The starting design was a 124-residue nanobody set against an NlpE C-terminal OB domain-containing protein from Pedobacter, which it met with both its CDR loops and its framework. Every structure and binding effect described here was computed, and none was measured.

Target sequence: MCTRKKLVCVVLLAMGLLWACSGNKGSEQEKGKSLTLKGLYSYGPEVKSFTDCDEGREYWVADSAKNLELEYTNLGFEKPYTPVYIEVECHLVKSDTTTVTGGYDSTMVVTKVLKMSKEIPEGPCNQ

Starting nanobody: QVQLVESGGGLVQAGGSLRLSCAASRRTFTIGEVAWFRQAPGKEREFVAKITWETGSTTYGDSVKGRFTISRDNAEYLVYLQMDSLKPEDTAVYYCAALASLRGQPPGGPTEYWGQGTQVTVSS

A model of the two together, with the target as the first chain:
């Protein structure tokens, strides 16, 4: 009588499929990890970018904090894209080449603005 | 309806060169950045090169660095991809894409635009 064997195979396959689907949920760890990053932010109507001056990595910027772009605009630059120094809390999301932002290393989702300054401090961003 | 138009694709022997062009229709854009992507059959789309319009700063994908050169003609609203030392692995549809704003559009409108693609075939 093989009914129990069939039930075991179905349960194993279902659990295996759930683990494969759980692999999709593994991205939760990447999205949940909060980082503090420091570097140069440039913003305009078309492009929103950040450079990590230590490593030279470029990130597309998503303003989840809802005040990053506003604080930049309040600095009152005549020309867009003038770089400013920022320190932010964020997490990184892998870039997707189905969008034009796929040319960036990752998307930086900013959750909190810690500092924004026109003056670039002494260090890797000022070299 | 045409936003970006690629041209210059074709068939070329390995070791040869091609130059692709990307033009904005009637200069309807304020351009922030232009990029080239490519997609071979059965593969994911791959980043090739980008150029920041204001500064002229360029970035290249690892697979093309040293062989391909992106450039712009600011006056004519043209972007070029010079492809040298072509290999069969470079065979793909090449797409021009832009982060740009349409002239006269209210703030907050779409900023991402794609061409329809041009075929590049590199024979052995």
């Amino acid at each position: 009588m093989c009914t129990r064997k069939k039930l075991v195979c179905v349960v194993l396959l279902a659990m295996g499929l759930l683990w494969a689907c759980s692999g999709n949920k593994g991205s939760e760890q990447e999205k949940g990890k909060s980082l503090t990053l420091k570097g140069l932010y440039s913003y305009g109507p078309e492009v929103k970018s950040f450079t990590d001056c230590d490593e030279g990595r470029e990130y597309w910027v998503a303003d989840s904090a809802k005040n990053l772009e506003l604080e930049y605009t309040n600095l009152g630059f005549e020309k867009p894209y003038t770089p400013v120094y920022i320190e932010v809390e964020c997490h990184l999301v892998k870039s997707d080449t189905t969008t034009v932002t796929g040319g960036y290393d990752s998307t930086m989702v900013v959750t909190k603005v810690l500092k924004m300054s026109k003056e670039i401090p002494e260090g890797p961003c000022n070299q | 309806q045409v936003q970006l138009v690629e041209s210059g694709g074709g068939l070329v022997q390995a070791g040869g060169s091609l130059r692709l062009s990307c033009a904005a229709s009637r200069r309807t854009f304020t351009i922030g950045e232009v990029a080239w992507f490519r997609q071979a059959p059965g593969k994911e789309r791959e980043f090739v090169a980008k150029i920041t319009w204001e500064t002229g700063s360029t970035t290249y994908g690892d697979s093309v660095k040293g062989r391909f050169t992106i450039s712009r003609d600011n006056a004519e609203y043209l972007v070029y991809l010079q492809m040298d030392s072509l290999k069969p692995e470079d065979t793909a549809v090449y797409y021009c894409a832009a982060l740009a704003s349409l002239r006269g559009q209210p703030p907050g409108g779409p900023t991402e635009y794609w061409g329809q693609g041009t075929q590049v075939t590199v024979s052995s």

Numbering runs sequentially along each chain, without an antibody scheme. The nanobody's framework residues F37, R45, F47 and W114 lay along the target's stretch from T97 to G103. In CDR1, E33 hydrogen-bonded to target Y104, and in CDR2, K50 formed a salt bridge with target E58. CDR3 set A97, L99 and E112 against target V100, and S101 against target E46. Each candidate was built on the best design so far, called the parent.

The first candidate carried A98->L and Y113->F, at CDR3 positions that only grazed target V100. The prediction placed it far below the parent. No reliable pose emerged, so the contacts offer no explanation. Leucine may have crowded the base of the loop, though the lost tyrosine hydroxyl could also have mattered.

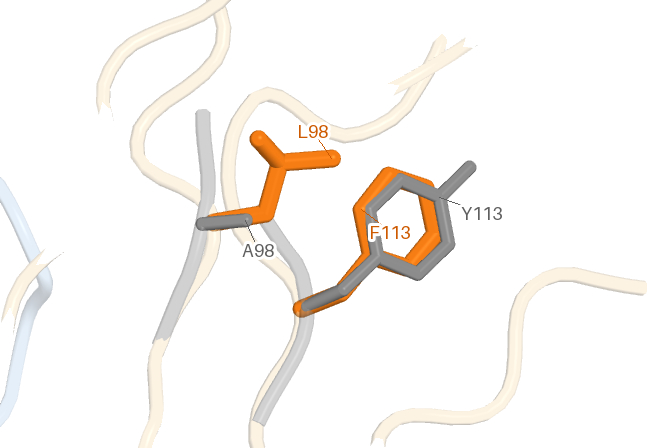
A98->L and Y113->F laid onto the parent's pose, with old side chains gray and new ones orange; target residues, blue in these close-ups, are too distant to be drawn here. Each close-up shows one of several predicted models, with close polar atoms joined by dashes; a bond that most other predictions lack is treated as absent in the text.

The next paired A98->L with E54->I in CDR2, where the glutamate brushed target K79, P80 and Y81. Together they were predicted to strongly disfavor binding. Again the binder found no dependable pose. The shared leucine became a suspect, although it was never tested alone.

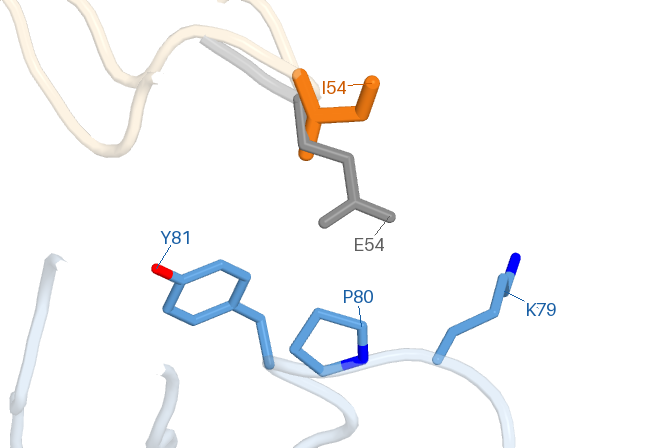
E54->I laid onto the parent's pose, beside target K79, P80 and Y81.

Another combined A98->V, beside target V100, with K50->N, replacing the lysine that paired with target E58 and rested on Y104. Predicted affinity weakened sharply. The placement was uncertain, but a short, neutral asparagine cannot make that salt bridge, and valine again added bulk at position 98.

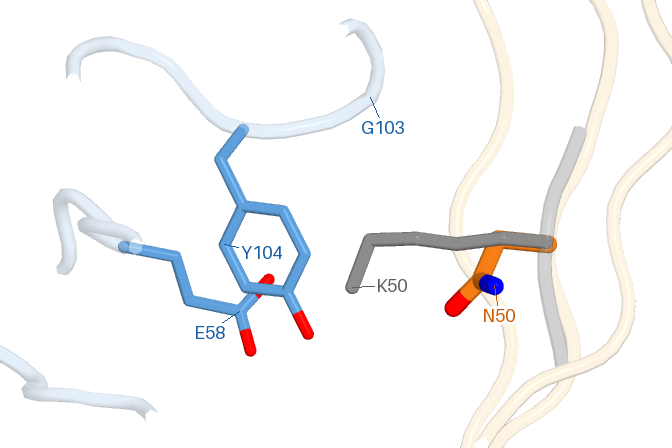
K50->N laid onto the parent's pose, with target E58, G103 and Y104.

L99->Y and Y113->V came next. The leucine sat among target V47, W60 and V100, while the tyrosine skimmed V100. In the model, the pair appeared highly detrimental to binding. With no trustworthy pose, one can only guess that a large polar ring fitted that hydrophobic patch poorly, or that valine left the loop less supported.

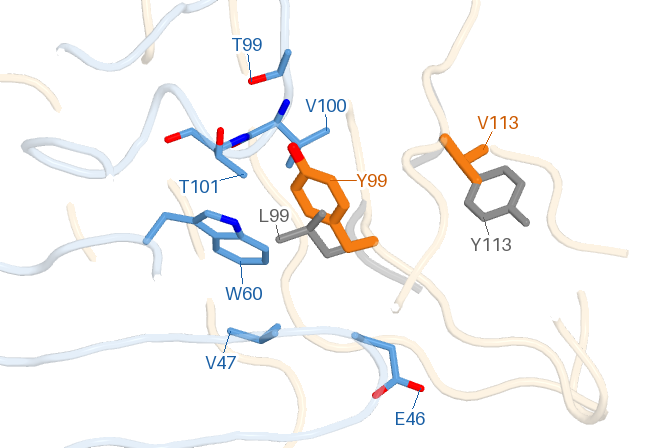
L99->Y and Y113->V laid onto the parent's pose, near target V47, W60 and V100.

One candidate combined E54->A, A100->P and E112->H. Binder E54 lightly touched target K79 to Y81, and A100 grazed target E46. E112 lay against target T99 and V100 and hydrogen-bonded to the latter's backbone. The parent was predicted to be by far the better binder. The candidate had no settled pose; losing that hydrogen bond and constraining CDR3 with proline are both plausible causes.

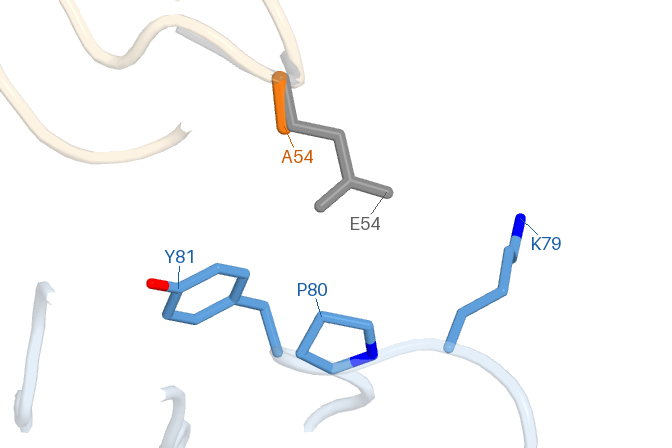
E54->A laid onto the parent's pose, next to target K79, P80 and Y81.

Next were E33->L, replacing the glutamate that lay on and hydrogen-bonded to target Y104, and G109->L, at a CDR3 position with no lasting contact. When they were modeled, the complex was stabilized, and this became the parent. L33 nestled against target V47, V100 and Y104, while L109 stayed clear. Binder T30 and P110 gained contact with target E46, though A97 left target V100 and L99 left V47. Leucine probably suited these hydrophobic neighbors better than a charged group, but the two mutations were not separated.

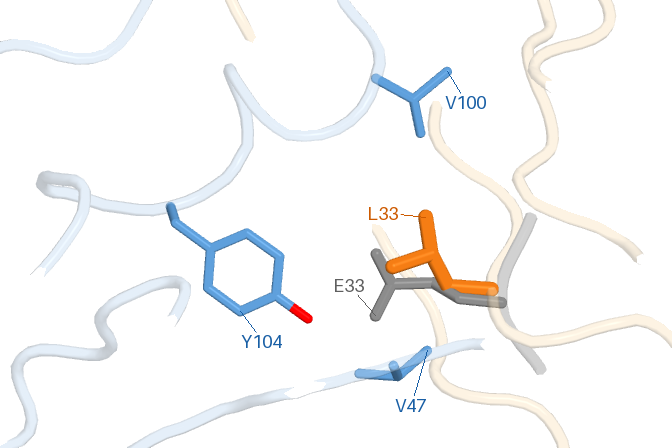
E33->L with target V47, V100 and Y104.

The following candidate made F29->Y, at a CDR1 position without steady contact, and E54->Y, where the glutamate now rested on target Y81. The prediction ranked it above the parent, and both mutations were kept. Y54 spread across target S42, V47 and Y81 and hydrogen-bonded to S49, while binder L33 slipped off V100. As Y29 still made no contact, the likelier contributor was Y54, offering a broad ring and a hydroxyl to a partly polar surface.

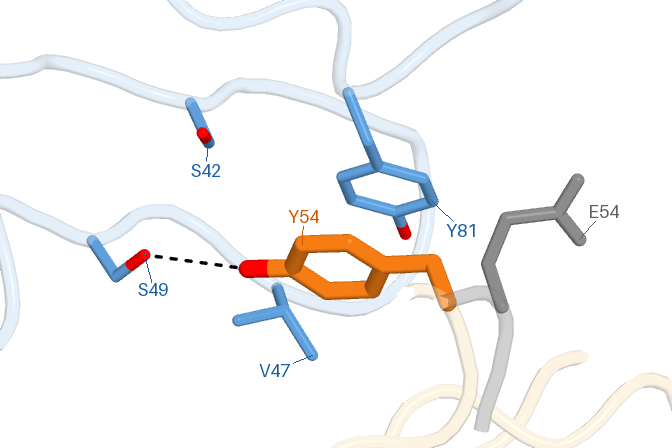
E54->Y with target S42, V47, S49 and Y81.

T59->N and S101->H each replaced a hydrogen-bonding residue: binder T59 bonded to target E58, and S101 to target E46. The pair was predicted to disfavor binding. N59 hardly reached E58, and H101 leaned on P45 and E46 without the bond. Binder Y54 also lost its hold on target V47 and S49. Small hydroxyl side chains seemed better matched to these glutamates.

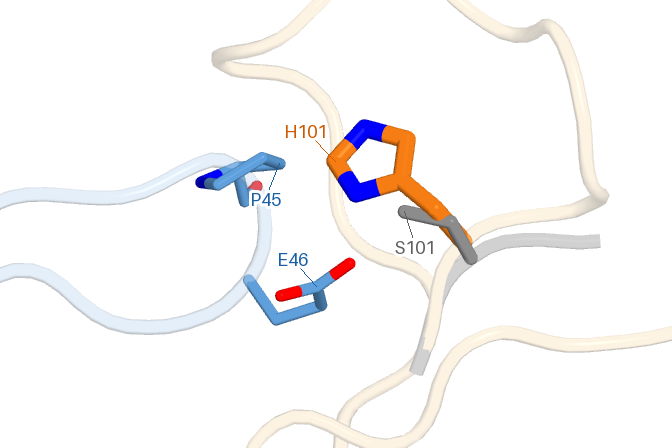
S101->H with target P45 and E46, the parent laid onto the new pose.

Then came K50->L, S57->N and S101->N. The lysine bridged to target E58 and lay on G103 and Y104, S57 grazed E58, and S101 bonded to target E46. Computed affinity fell steeply. No convincing pose remained. As with asparagine at position 50, losing the positive charge is a reasonable suspect, though two other mutations came with it.

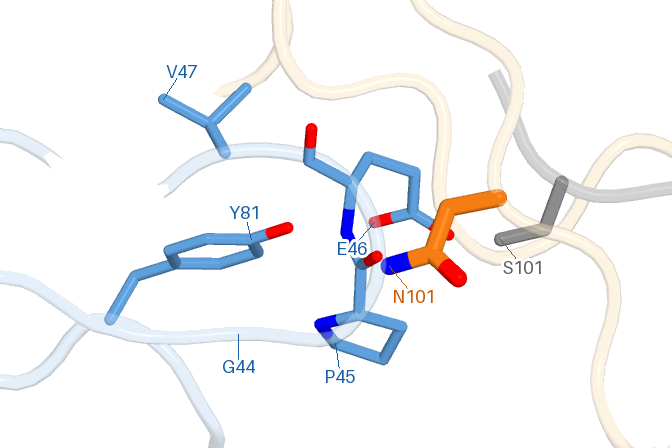
S101->N laid onto the parent's pose, near target P45, E46 and V47.

Another candidate carried T30->S, L33->D and L99->H. The threonine only just touched target E46, but L33 lay on target V47 and Y104, and L99 on V47, W60 and V100. The set appeared very harmful to predicted binding. The model could not place the binder reliably, perhaps because polar side chains now faced a hydrophobic patch where they would shed water for little return.

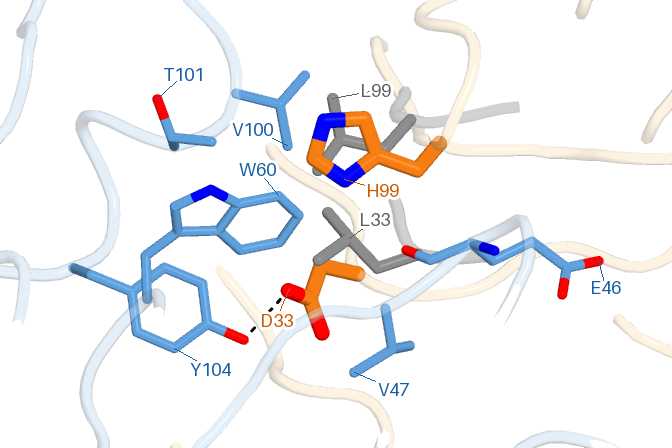
L99->H and L33->D with target residues including V47, W60, V100 and Y104.

T55->S in CDR2 and L109->E in CDR3 changed residues that had no consistent target contact. This candidate was predicted to roughly match the parent, which stayed. S55 remained free, while E109 formed a salt bridge with target K48. An exposed ion pair competes with water, which may be why it added so little.

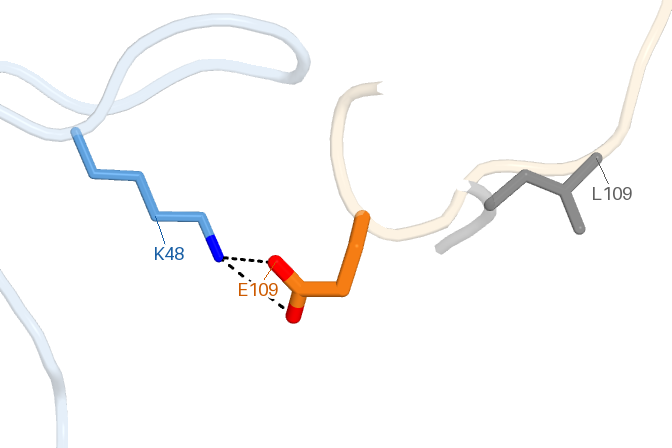
L109->E with target K48, the parent laid onto the new pose.

L33->V shortened the leucine on target V47 and Y104, and K50->R enlarged the lysine that met target E58, G103 and Y104. In the model, the complex was greatly destabilized. V33 traded V47 for V100, while R50 kept the salt bridge and bonded to the G103 backbone. Binder T52 and S57 gained hydrogen bonds too. However, framework F37 lost target T97 and G102, and R45 lost its backbone bond to T97, suggesting that local gains had come at the expense of the framework's fit.

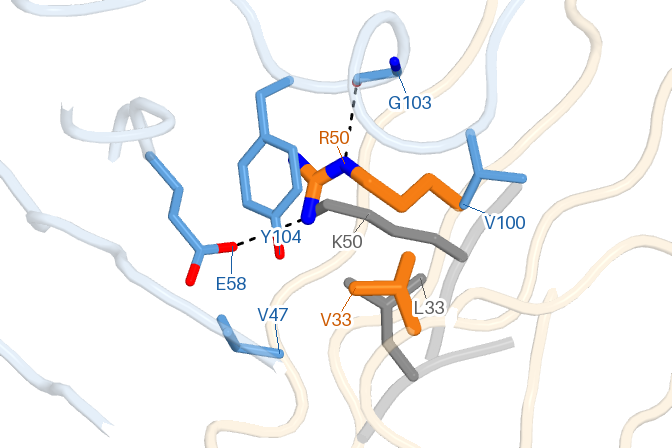
K50->R and L33->V with target V47, E58, V100, G103 and Y104.

T52->L and T55->S altered two CDR2 threonines with no regular hold on the target. The prediction put the candidate about level with the parent, so neither was adopted here. L52 skimmed target V47, E58 and Y104, and S55 stayed free. Binder L33 regained target V100 and K50 bonded to the G103 backbone, but Y54 lost its bond to S49. These shifts may have canceled out.

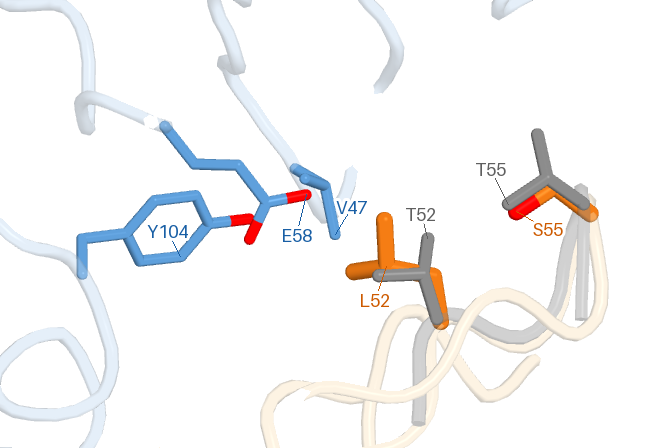
T52->L and T55->S with target V47, E58 and Y104.

T55->S and L109->E returned alongside L102->R in CDR3, all at positions lacking steady contact. The trio was predicted to favor binding and became the parent. E109 now paired with target K66, despite lying near the like-charged E69. Binder A97, S101 and P110 gained contact with target V100, P45 and W60 respectively, while T59 lost its bond to E58. Since the other two mutations had been neutral together, R102 apparently made the difference in this setting. It had no lasting contact itself, so it may have acted through the shape or charge of the loop.

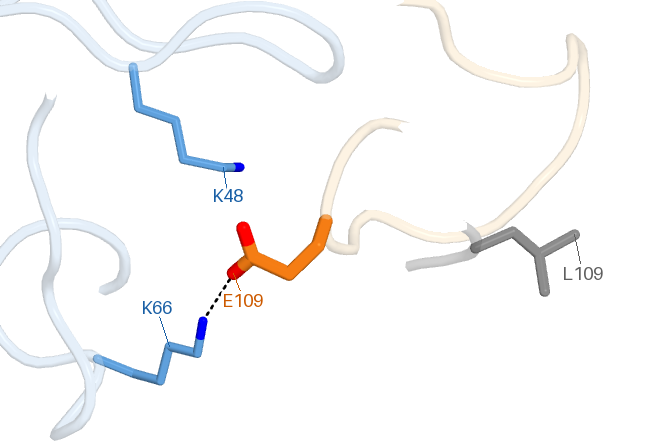
L109->E with target K48 and K66, the parent laid onto the new pose.

T30->H replaced a threonine resting on target E46, and Y54->V replaced the tyrosine spanning target S42, V47, S49 and Y81. Predicted affinity weakened, and the parent stood. H30 still met E46, but V54 retained only Y81, probably because valine has neither the ring's reach nor its hydroxyl.

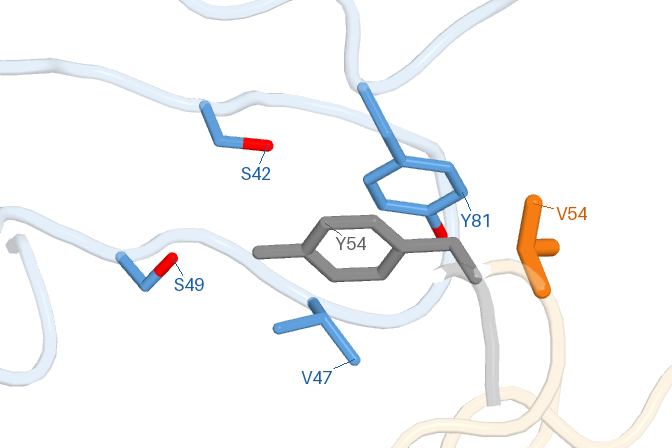
Y54->V with target S42, V47, S49 and Y81.

The best design overall therefore carried F29->Y, E33->L, E54->Y, T55->S, L102->R and G109->E. It was predicted to bind far better than the start, with a confidently modeled interface.

Final nanobody: QVQLVESGGGLVQAGGSLRLSCAASRRTYTIGLVAWFRQAPGKEREFVAKITWYSGSTTYGDSVKGRFTISRDNAEYLVYLQMDSLKPEDTAVYYCAALASRRGQPPGEPTEYWGQGTQVTVSS

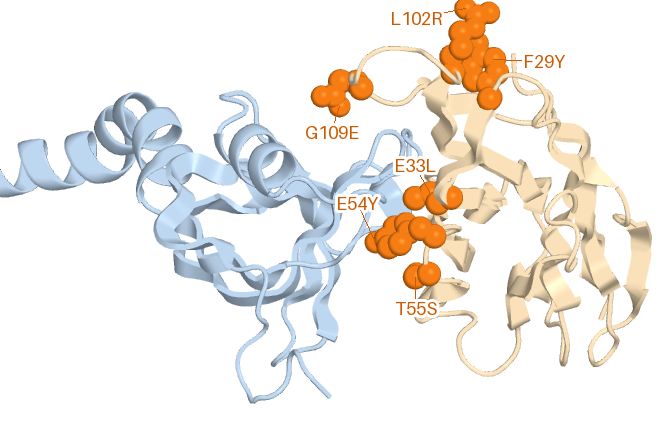
The whole final complex, with the target pale blue, the binder pale orange and side chains that differ from the start as orange spheres.

Against this target, the predictions favor leucines at binder positions 33 and 99, covering the patch of target V47, W60, V100 and Y104. They favor tyrosine at 54, reaching target S42, S49 and Y81, along with lysine at 50 for target E58 and serine at 101 for target E46. Binder F37, R45, F47, E112 and W114 are best left to hold the target's T97 to G103 stretch, and glutamate at 109 helped only in the company of arginine at 102.

Most mutations were tried in groups, so the warnings are tentative. The predictions argue against polar residues at 33 and 99, extra bulk at 98, replacing K50, shrinking Y54, and any new contact that costs the framework its grip.